Designing a minibinder against a DUF1203 domain-containing protein

This site on a DUF1203 domain-containing protein from Enterobacterales mixes greasy side chains with charges of both signs and backbone groups available for hydrogen bonding. A binder has to cover the nonpolar surface while accommodating the polar groups beside it. All structures here are computed, and each edit's effect is judged from a model's score for the interface, not from measurement.

Target: MAYTIRGLDSREFTHLFGQDERYLALHLAVRKRADKNAGFPDRIALRDVPEGEYAILVNHAYQPAATPYSGRHAIYIHEGCTTQGVYQDEVPAYLTTRLLSLRAFNAAHMIITAEVTPGSEAEPLILQMLRQPETAYIHVHSARFGCYLCVIERS

Starting binder: GEERERRAQLAIIVLRAIFEAMRNVFYAAKAAGASKEEIKEAFEKLAEKYQEAFDKLIEKLDPEDKAFFQKALRDEIEMYRRLLQ

This is the structural model for those sequences.
């Protein structure tokens, strides 16, 4: 079973890059400078924002489908990042170091099953979820804050 | 004054609602299986109507505030156009 873990498309956010705080506030967005004391997990590259660089905290509609599971949440993105994170048959350190909420969706964008797991133990569970024919994709959230992290698909 | 601030605050509220509506058309239609061509046709009609309605809503704002809000709406529309290429 082959799978891909994928970050967000930077083109959804490039209009926010380099804008002043008034512009960001219009989008309910906040710029923060990353430091070593707190992780700023970027959803584009699926890496922490490097120390001294900027993150934008923005309310993102991670599930826009018209179902009861429509959802938005605050996420960090790396300001200026255009490199989408893509991991083939590998769970990156970005995920293995966290407690994860995995939510399997069907083609109608309804949740069919969900599990919480330490990220270091996630791969067997990902494979088990993807073996179910009804699973169209998996959304990964941080279990602590509930924030969307990335999507997992068969590949 | 207070009236100017209230008009600007209303403009912000309405613009955010327009952003949400455009996002829903783009992503919900995509999730429902619409083609890029179908999404583009619907989106361009929607963007035209929202631009007209919004311009009327903000017509009495100071020119500087009008320019700020008009730019933000154009930037959002252009973002979706790029995604539809």
């Amino acid at each position: 079973m082959a799978y891909t873990i994928r970050g967000l498309d930077s083109r959804e956010f490039t209009h926010l890059f380099g804008q002043d705080e008034r512009y960001l506030a219009l989008h309910l967005a906040v710029r923060k400078r990353a430091d070593k004391n707190a992780g700023f997990p970027d959803r584009i590259a699926l890496r922490d924002v490097p120390e001294g660089e900027y993150a934008i905290l923005v309310n993102h509609a991670y599930q826009p489908a018209a179902t009861p599971y429509s959802g938005r949440h605050a996420i960090y993105i790396h300001e200026g990042c255009t490199t989408q994170g893509v991991y083939q048959d590998e769970v990156p350190a970005y995920l293995t170091t966290r407690l994860l909420s995995l939510r399997a969706f069907n083609a109608a964008h309804m949740i069919i099953t969900a599990e919480v797991t330490p990220g270091s133990e996630a791969e067997p569970l990902i494979l088990q979820m993807l073996r179910q024919p009804e699973t169209a994709y998996i959304h990964v959230h941080s279990a602590r804050f509930g924030c969307y992290l990335c999507v997992i698909e068969r590949s | 004054g207070e009236e100017r601030e209230r008009r600007a605050q209303l403009a912000i509220i309405v613009l955010r609602a327009i952003f949400e509506a455009m996002r829903n058309v783009f992503y919900a239609a995509k999730a429902a299986g619409a083609s890029k061509e179908e999404i583009k046709e619907a989106f361009e009609k929607l963007a035209e109507k929202y631009q007209e309605a919004f311009d009327k809503l903000i017509e009495k704002l100071d020119p500087e505030d009008k320019a700020f809000f008009q730019k933000a709406l154009r930037d959002e529309i252009e973002m979706y156009r790029r995604l539809l290429q």

The 85-residue binder engages the target through its first and third helices. Its I12, L15, F68 and F69 gather around target L26, while its E20 and D65 form salt bridges with target R72 and R22, respectively. Every edit below is to the binder, and each candidate is built on and compared with the best design so far.

The first candidate is R16->M, and predicted affinity is lower. In the first helix, arginine hydrogen-bonds to the backbone of target A25 and L26 and lies against target L28. Methionine keeps the L28 contact but has no side-chain donor, which probably explains the loss.

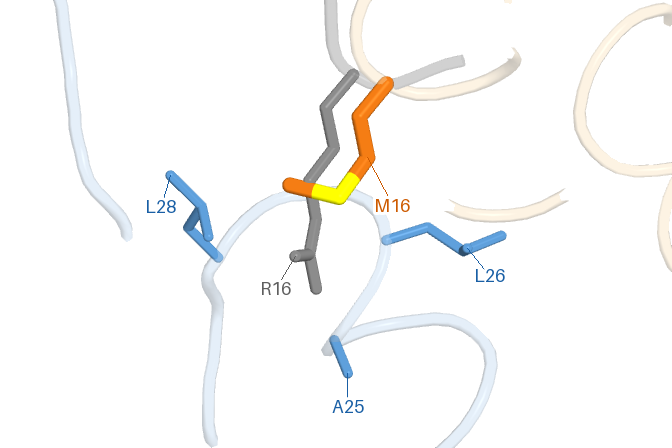
R16->M near target A25, L26 and L28, with the old side chain gray, the new one orange and target residues blue. Dashes in these pictures mark polar contacts in a single prediction; the text counts only contacts that most of the models share.

E76->T, in the third helix, is expected to enhance affinity. Glutamate's hydrogen bond to target H15 disappears, and threonine only grazes target H15 and H27, while binder A72 settles against target Y23. A smaller, neutral residue may let the helix sit more comfortably. This becomes the best design so far.

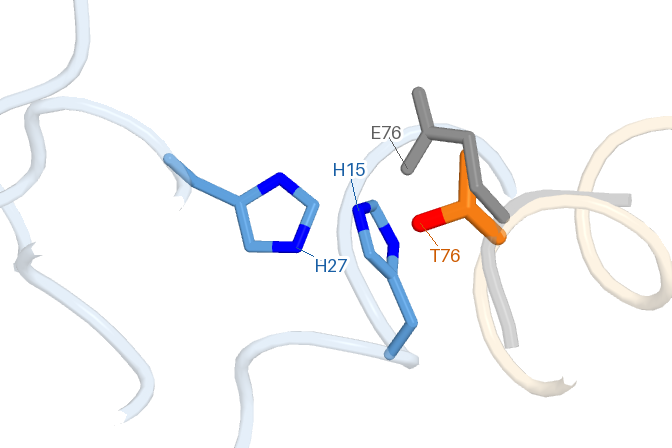
E76->T with target H15 and H27.

With M79->E, predicted affinity is much lower. Methionine, on the third helix, rests against target E12 and H15. Glutamate keeps the H15 contact and hydrogen-bonds to target T14, but placing an acid near target E12 is probably costly.

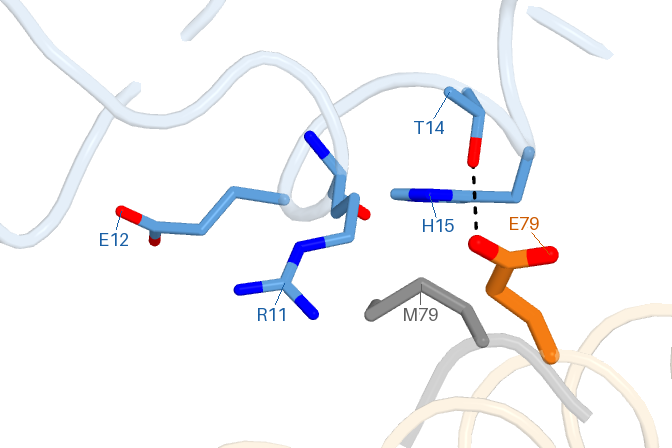
M79->E with target R11, E12, T14 and H15.

The combination I12->V, F19->N and K71->Y is far inferior by the score. Valine still meets target L26, and tyrosine adds a hydrogen bond to target Q19 and packing on Y23. Asparagine, however, gives up phenylalanine's packing against target L26 and H27. Losing that ring is a plausible cause, though the edits cannot be separated.

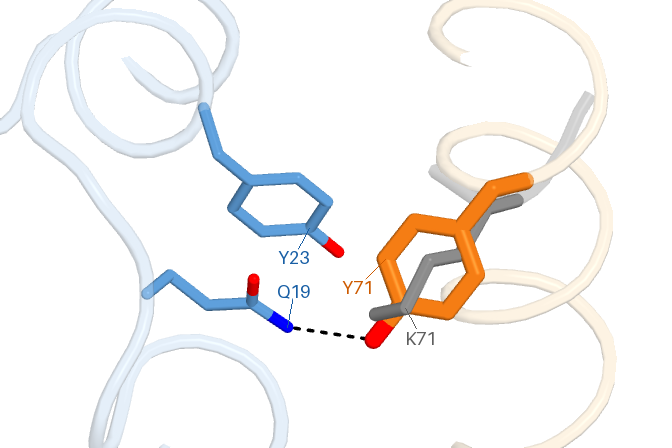
K71->Y with target Q19 and Y23.

F68->I, F69->D, D75->L and R82->N together leave predicted affinity about the same. Isoleucine covers target R22, Y23 and L26 as phenylalanine did, and leucine lies against target Y23 without aspartate's hydrogen bond. Positions 69 and 82 largely release target L26 and R11. New polar contacts, from binder E64 to target R22 and binder K71 to target Q19, may compensate. The edits are not kept.

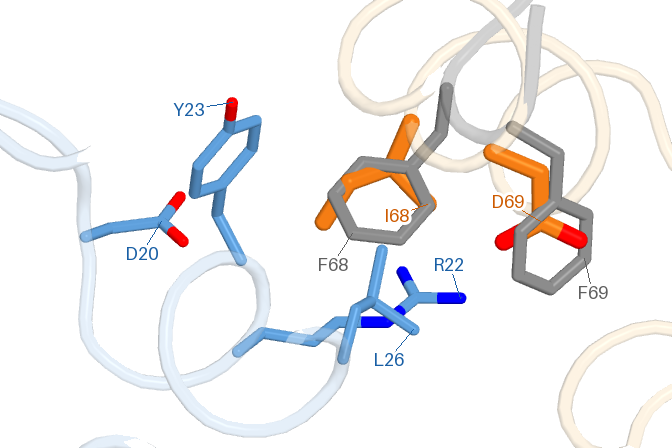
F68->I and F69->D with target D20, R22, Y23 and L26.

F19->L, E20->R, D65->E and D75->S are expected to reduce affinity sharply. The salt bridges from position 20 to target R72 and from 65 to target R22 both vanish, and the new arginine faces a like charge in R72. Leucine only brushes target L26 and H27, and serine loses the hydrogen bond to target Y23. Any of these could contribute.

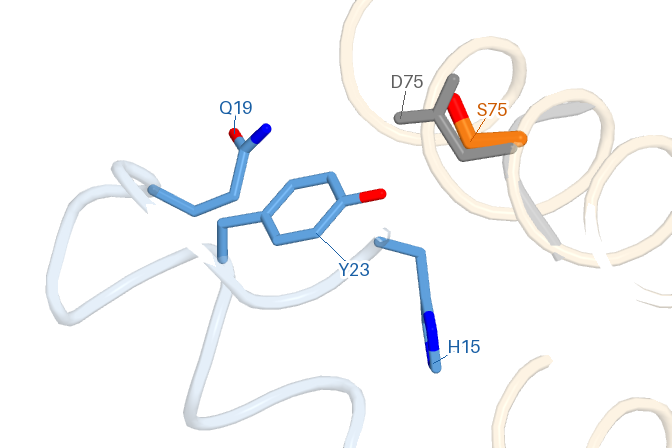
D75->S with target H15, Q19 and Y23.

For F19->M, Y27->H, A31->L and L83->K, predicted affinity is much lower. Methionine keeps target H27 but loses L26, and histidine keeps target P64 but loses E12. Leucine at 31 adds packing on target P64 while dropping a backbone hydrogen bond to H109. Lysine trades packing on target R11 and E12 for a salt bridge to E12, which apparently cannot offset the combined losses.

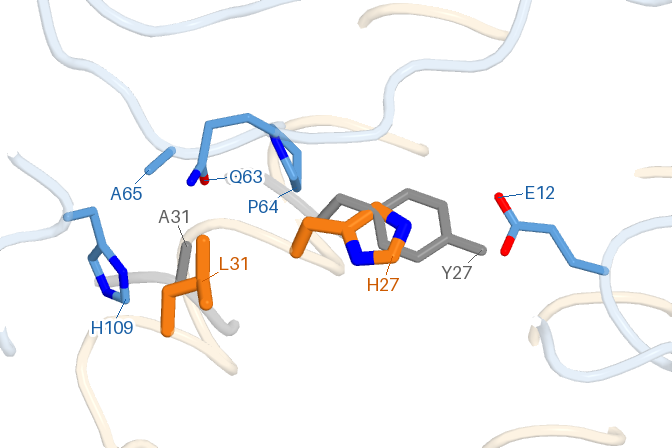
A31->L and Y27->H with target E12, Q63, P64, A65 and H109.

A72->E is expected to reduce affinity greatly. Alanine sits against target Y23, and with glutamate the model finds no reliable binding arrangement. There are no new contacts to interpret, but a longer, charged side chain probably does not fit here.

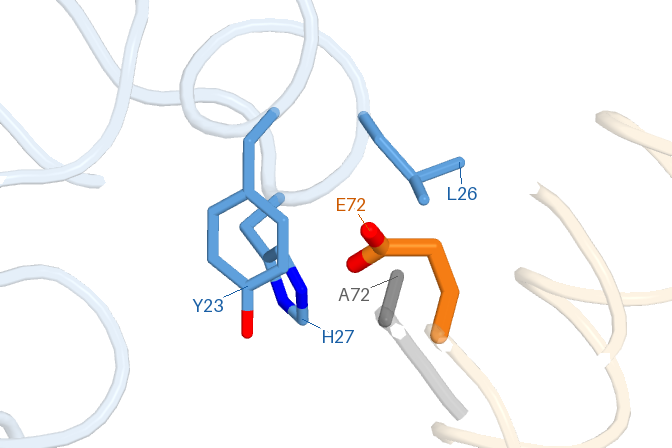
A72->E with target Y23, L26 and H27.

I12->Q makes little difference to the score and is not retained. Glutamine leans on target L26 as isoleucine does, suggesting that this first-helix contact does not require a wholly nonpolar residue.

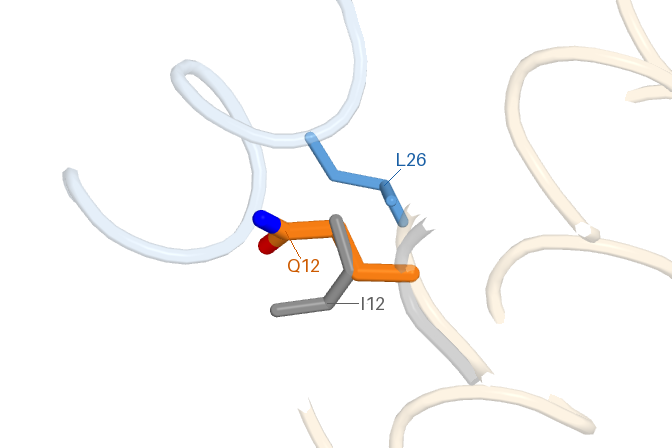
I12->Q with target L26.

The candidate with R16->W, R23->Y and A31->Y is far inferior by the score. Tryptophan retains target L28 and the backbone hydrogen bond to L26, but loses the one to A25. Both tyrosines reach target P64, and position 23 no longer puts a positive charge near target R72. Binder A72 loses contact with target Y23, so the added bulk may shift the binder, but the contacts give no clear explanation.

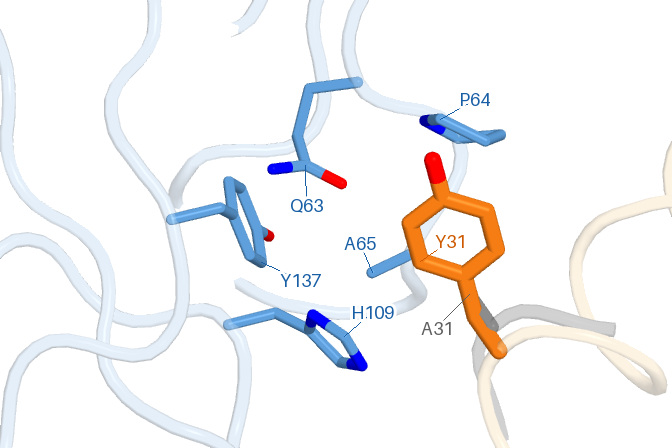
A31->Y with target Q63, P64, A65, H109 and Y137.

R16->T lowers predicted affinity. Threonine scarcely reaches target L26, giving up both the backbone hydrogen bonds and the packing on target L28. Taken with methionine, this suggests the position needs length as well as a donor.

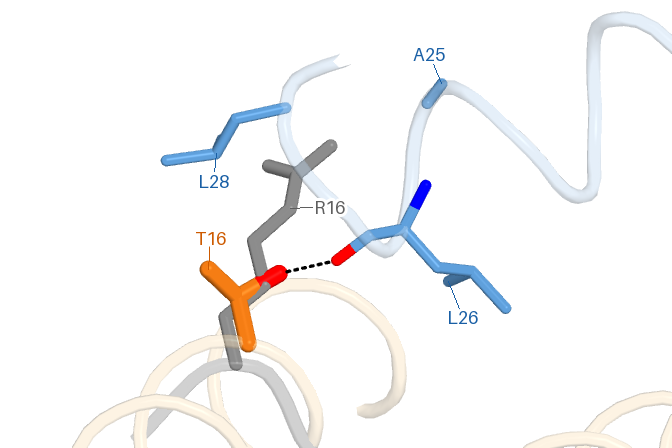
R16->T with target A25, L26 and L28.

E20->D, A28->Q and F68->L are together superior by the score. Aspartate preserves the salt bridge to target R72, and leucine still covers target R22, Y23 and L26. Where alanine hardly touched target P64, glutamine hydrogen-bonds to its backbone and lies against target A66. Binder E64 also pairs with target R22, and binder K71 meets target Y23. The glutamine is an appealing explanation, but is not tested alone. All three edits carry forward.

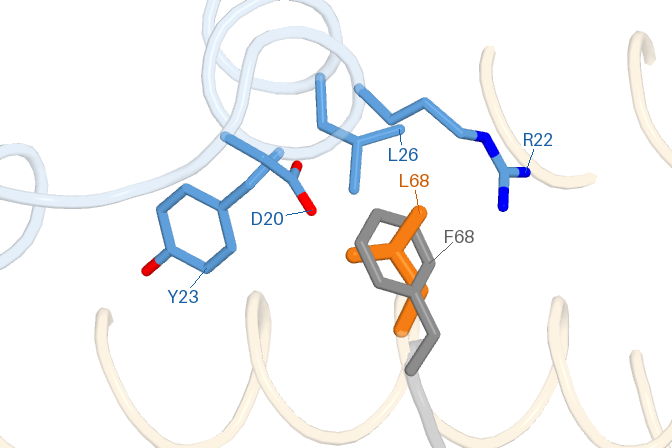
F68->L with target D20, R22, Y23 and L26.

With A8->V, E41->K and K45->A, predicted affinity is essentially unchanged. These positions in the first and second helices make no lasting target contact before or after, and the best design so far stands.

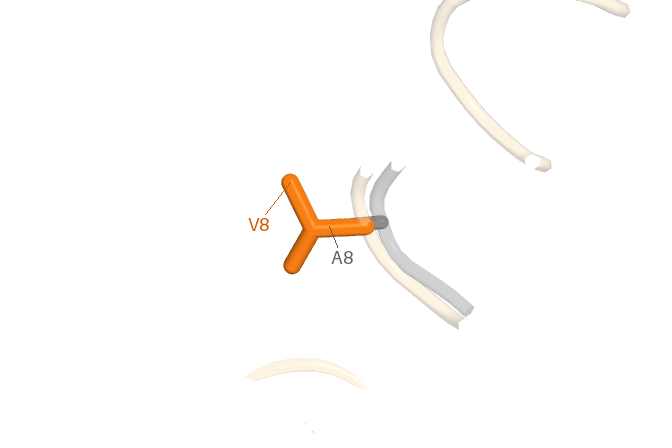
A8->V, with no target residue close enough to draw.

I12->V, D75->R and M79->E give much lower predicted affinity. Valine keeps target L26, and arginine hydrogen-bonds to target Y23 and the backbone of H15. Glutamate contacts target R11, E12, T14 and H15. Despite these contacts, the acid near target E12 is the likely liability, since M79->E was also unfavorable alone.

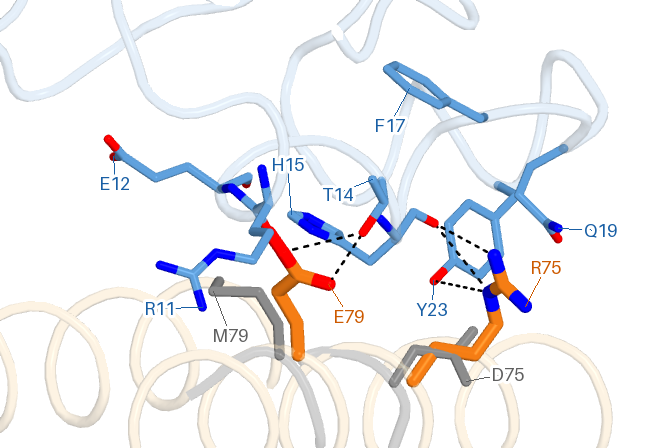
D75->R and M79->E with target R11, E12, T14, H15, F17, Q19 and Y23.

R16->Q, Y27->F and L68->F score about level with the best design so far and are not adopted. Glutamine loses target A25 and L28 but still hydrogen-bonds to the L26 backbone, which may be the part that matters. Phenylalanine at 27 packs against target E12 and P64 without tyrosine's hydrogen bond to E12, and position 68 keeps its partners.

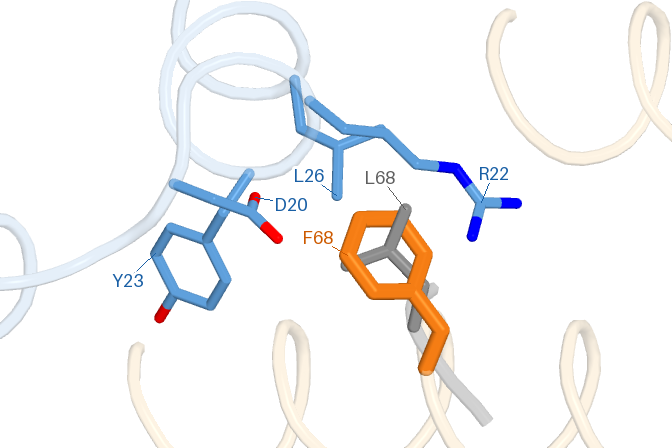
L68->F with target D20, R22, Y23 and L26.

R81->Q has no appreciable effect on predicted affinity and is left behind. Neither side chain at this third-helix position holds a contact with the target.

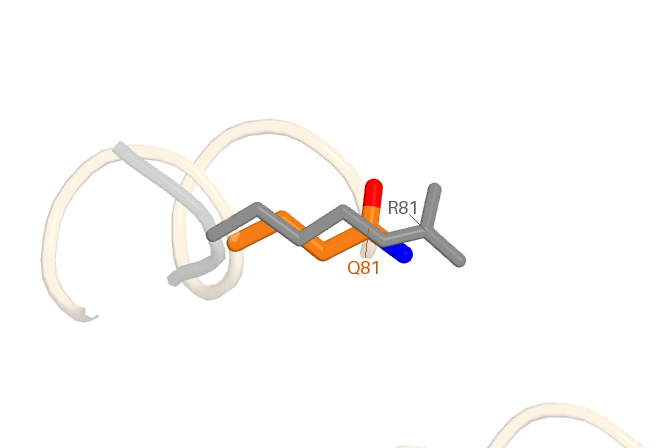
R81->Q, with no target residue near enough to show.

D20->W, R23->V and L68->W are expected to reduce affinity. Tryptophan at 20 replaces the salt bridge to target R72 with packing, and valine nearly loses target A61. Tryptophan at 68 keeps leucine's partners, but binder E64, F69 and K71 lose their contacts with target R22, L26 and Y23, respectively. Lost charge pairing and crowding could both contribute.

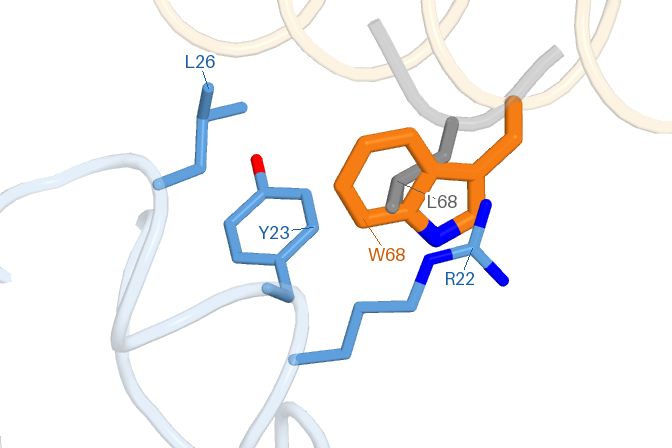
L68->W with target R22, Y23 and L26.

With L10->E, A31->L, D62->S and R82->D, predicted affinity is higher, and the edits are kept. Position 10 and loop position 62 make no stable target contact. Leucine at 31 packs against target P64 and A65, where alanine met H109. Aspartate at 82 keeps the backbone hydrogen bond to target R11 and puts an opposite charge near it, though no salt bridge appears. Either change could help, but neither is isolated, and A31->L also appeared in a much poorer combination.

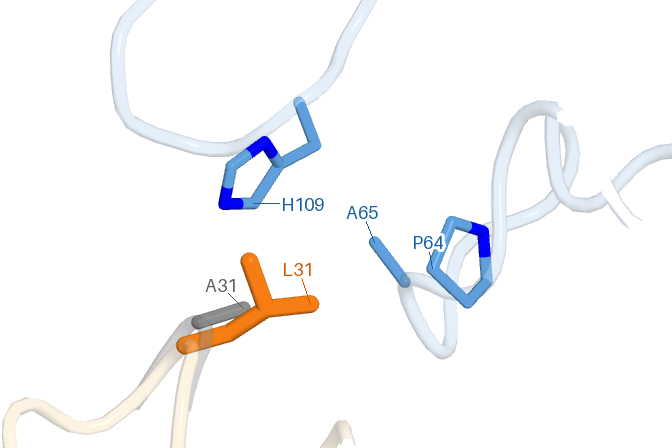
A31->L with target P64, A65 and H109.

That candidate is the best overall, with a confidently modelled interface and much higher predicted affinity than the start. It carries L10->E, E20->D, A28->Q, A31->L, D62->S, F68->L, E76->T and R82->D.

Final binder: GEERERRAQEAIIVLRAIFDAMRNVFYQAKLAGASKEEIKEAFEKLAEKYQEAFDKLIEKLSPEDKALFQKALRDTIEMYRDLLQ

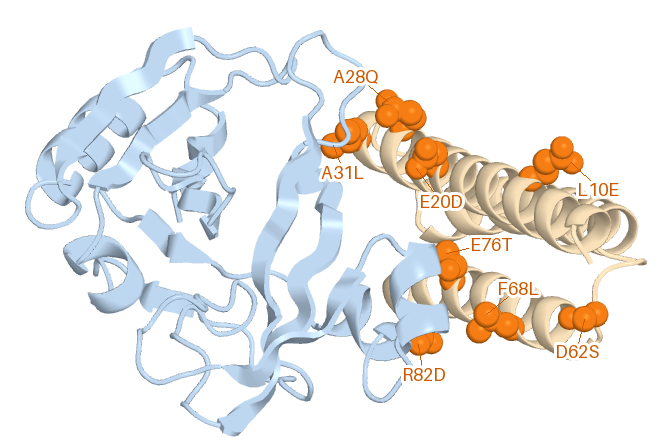
The final complex, with the target pale blue, the binder pale orange and side chains that differ from the start as orange spheres.

The predictions favor a binder that covers target Y23 and L26 and pairs with the polar groups around them. Single edits give the firmest guidance: a long hydrogen-bond donor at binder position 16 for the target backbone at L26, a small residue at 72 against target Y23, threonine over glutamate at 76, and methionine at 79 against target E12 and H15. Glutamate at 72 or 79 is the clearest thing to avoid, while position 12 tolerates glutamine.

Less directly, the combined edits favor phenylalanine at binder position 19 against target H27, leucine or a comparable hydrophobe at 68, an acid at 20 for target R72, and acids at 64 and 65 for target R22. Along the target's P64 loop, they support an aromatic ring at 27, glutamine at 28 and possibly leucine at 31. They caution against a positive charge at 20 and against introducing several large rings at once.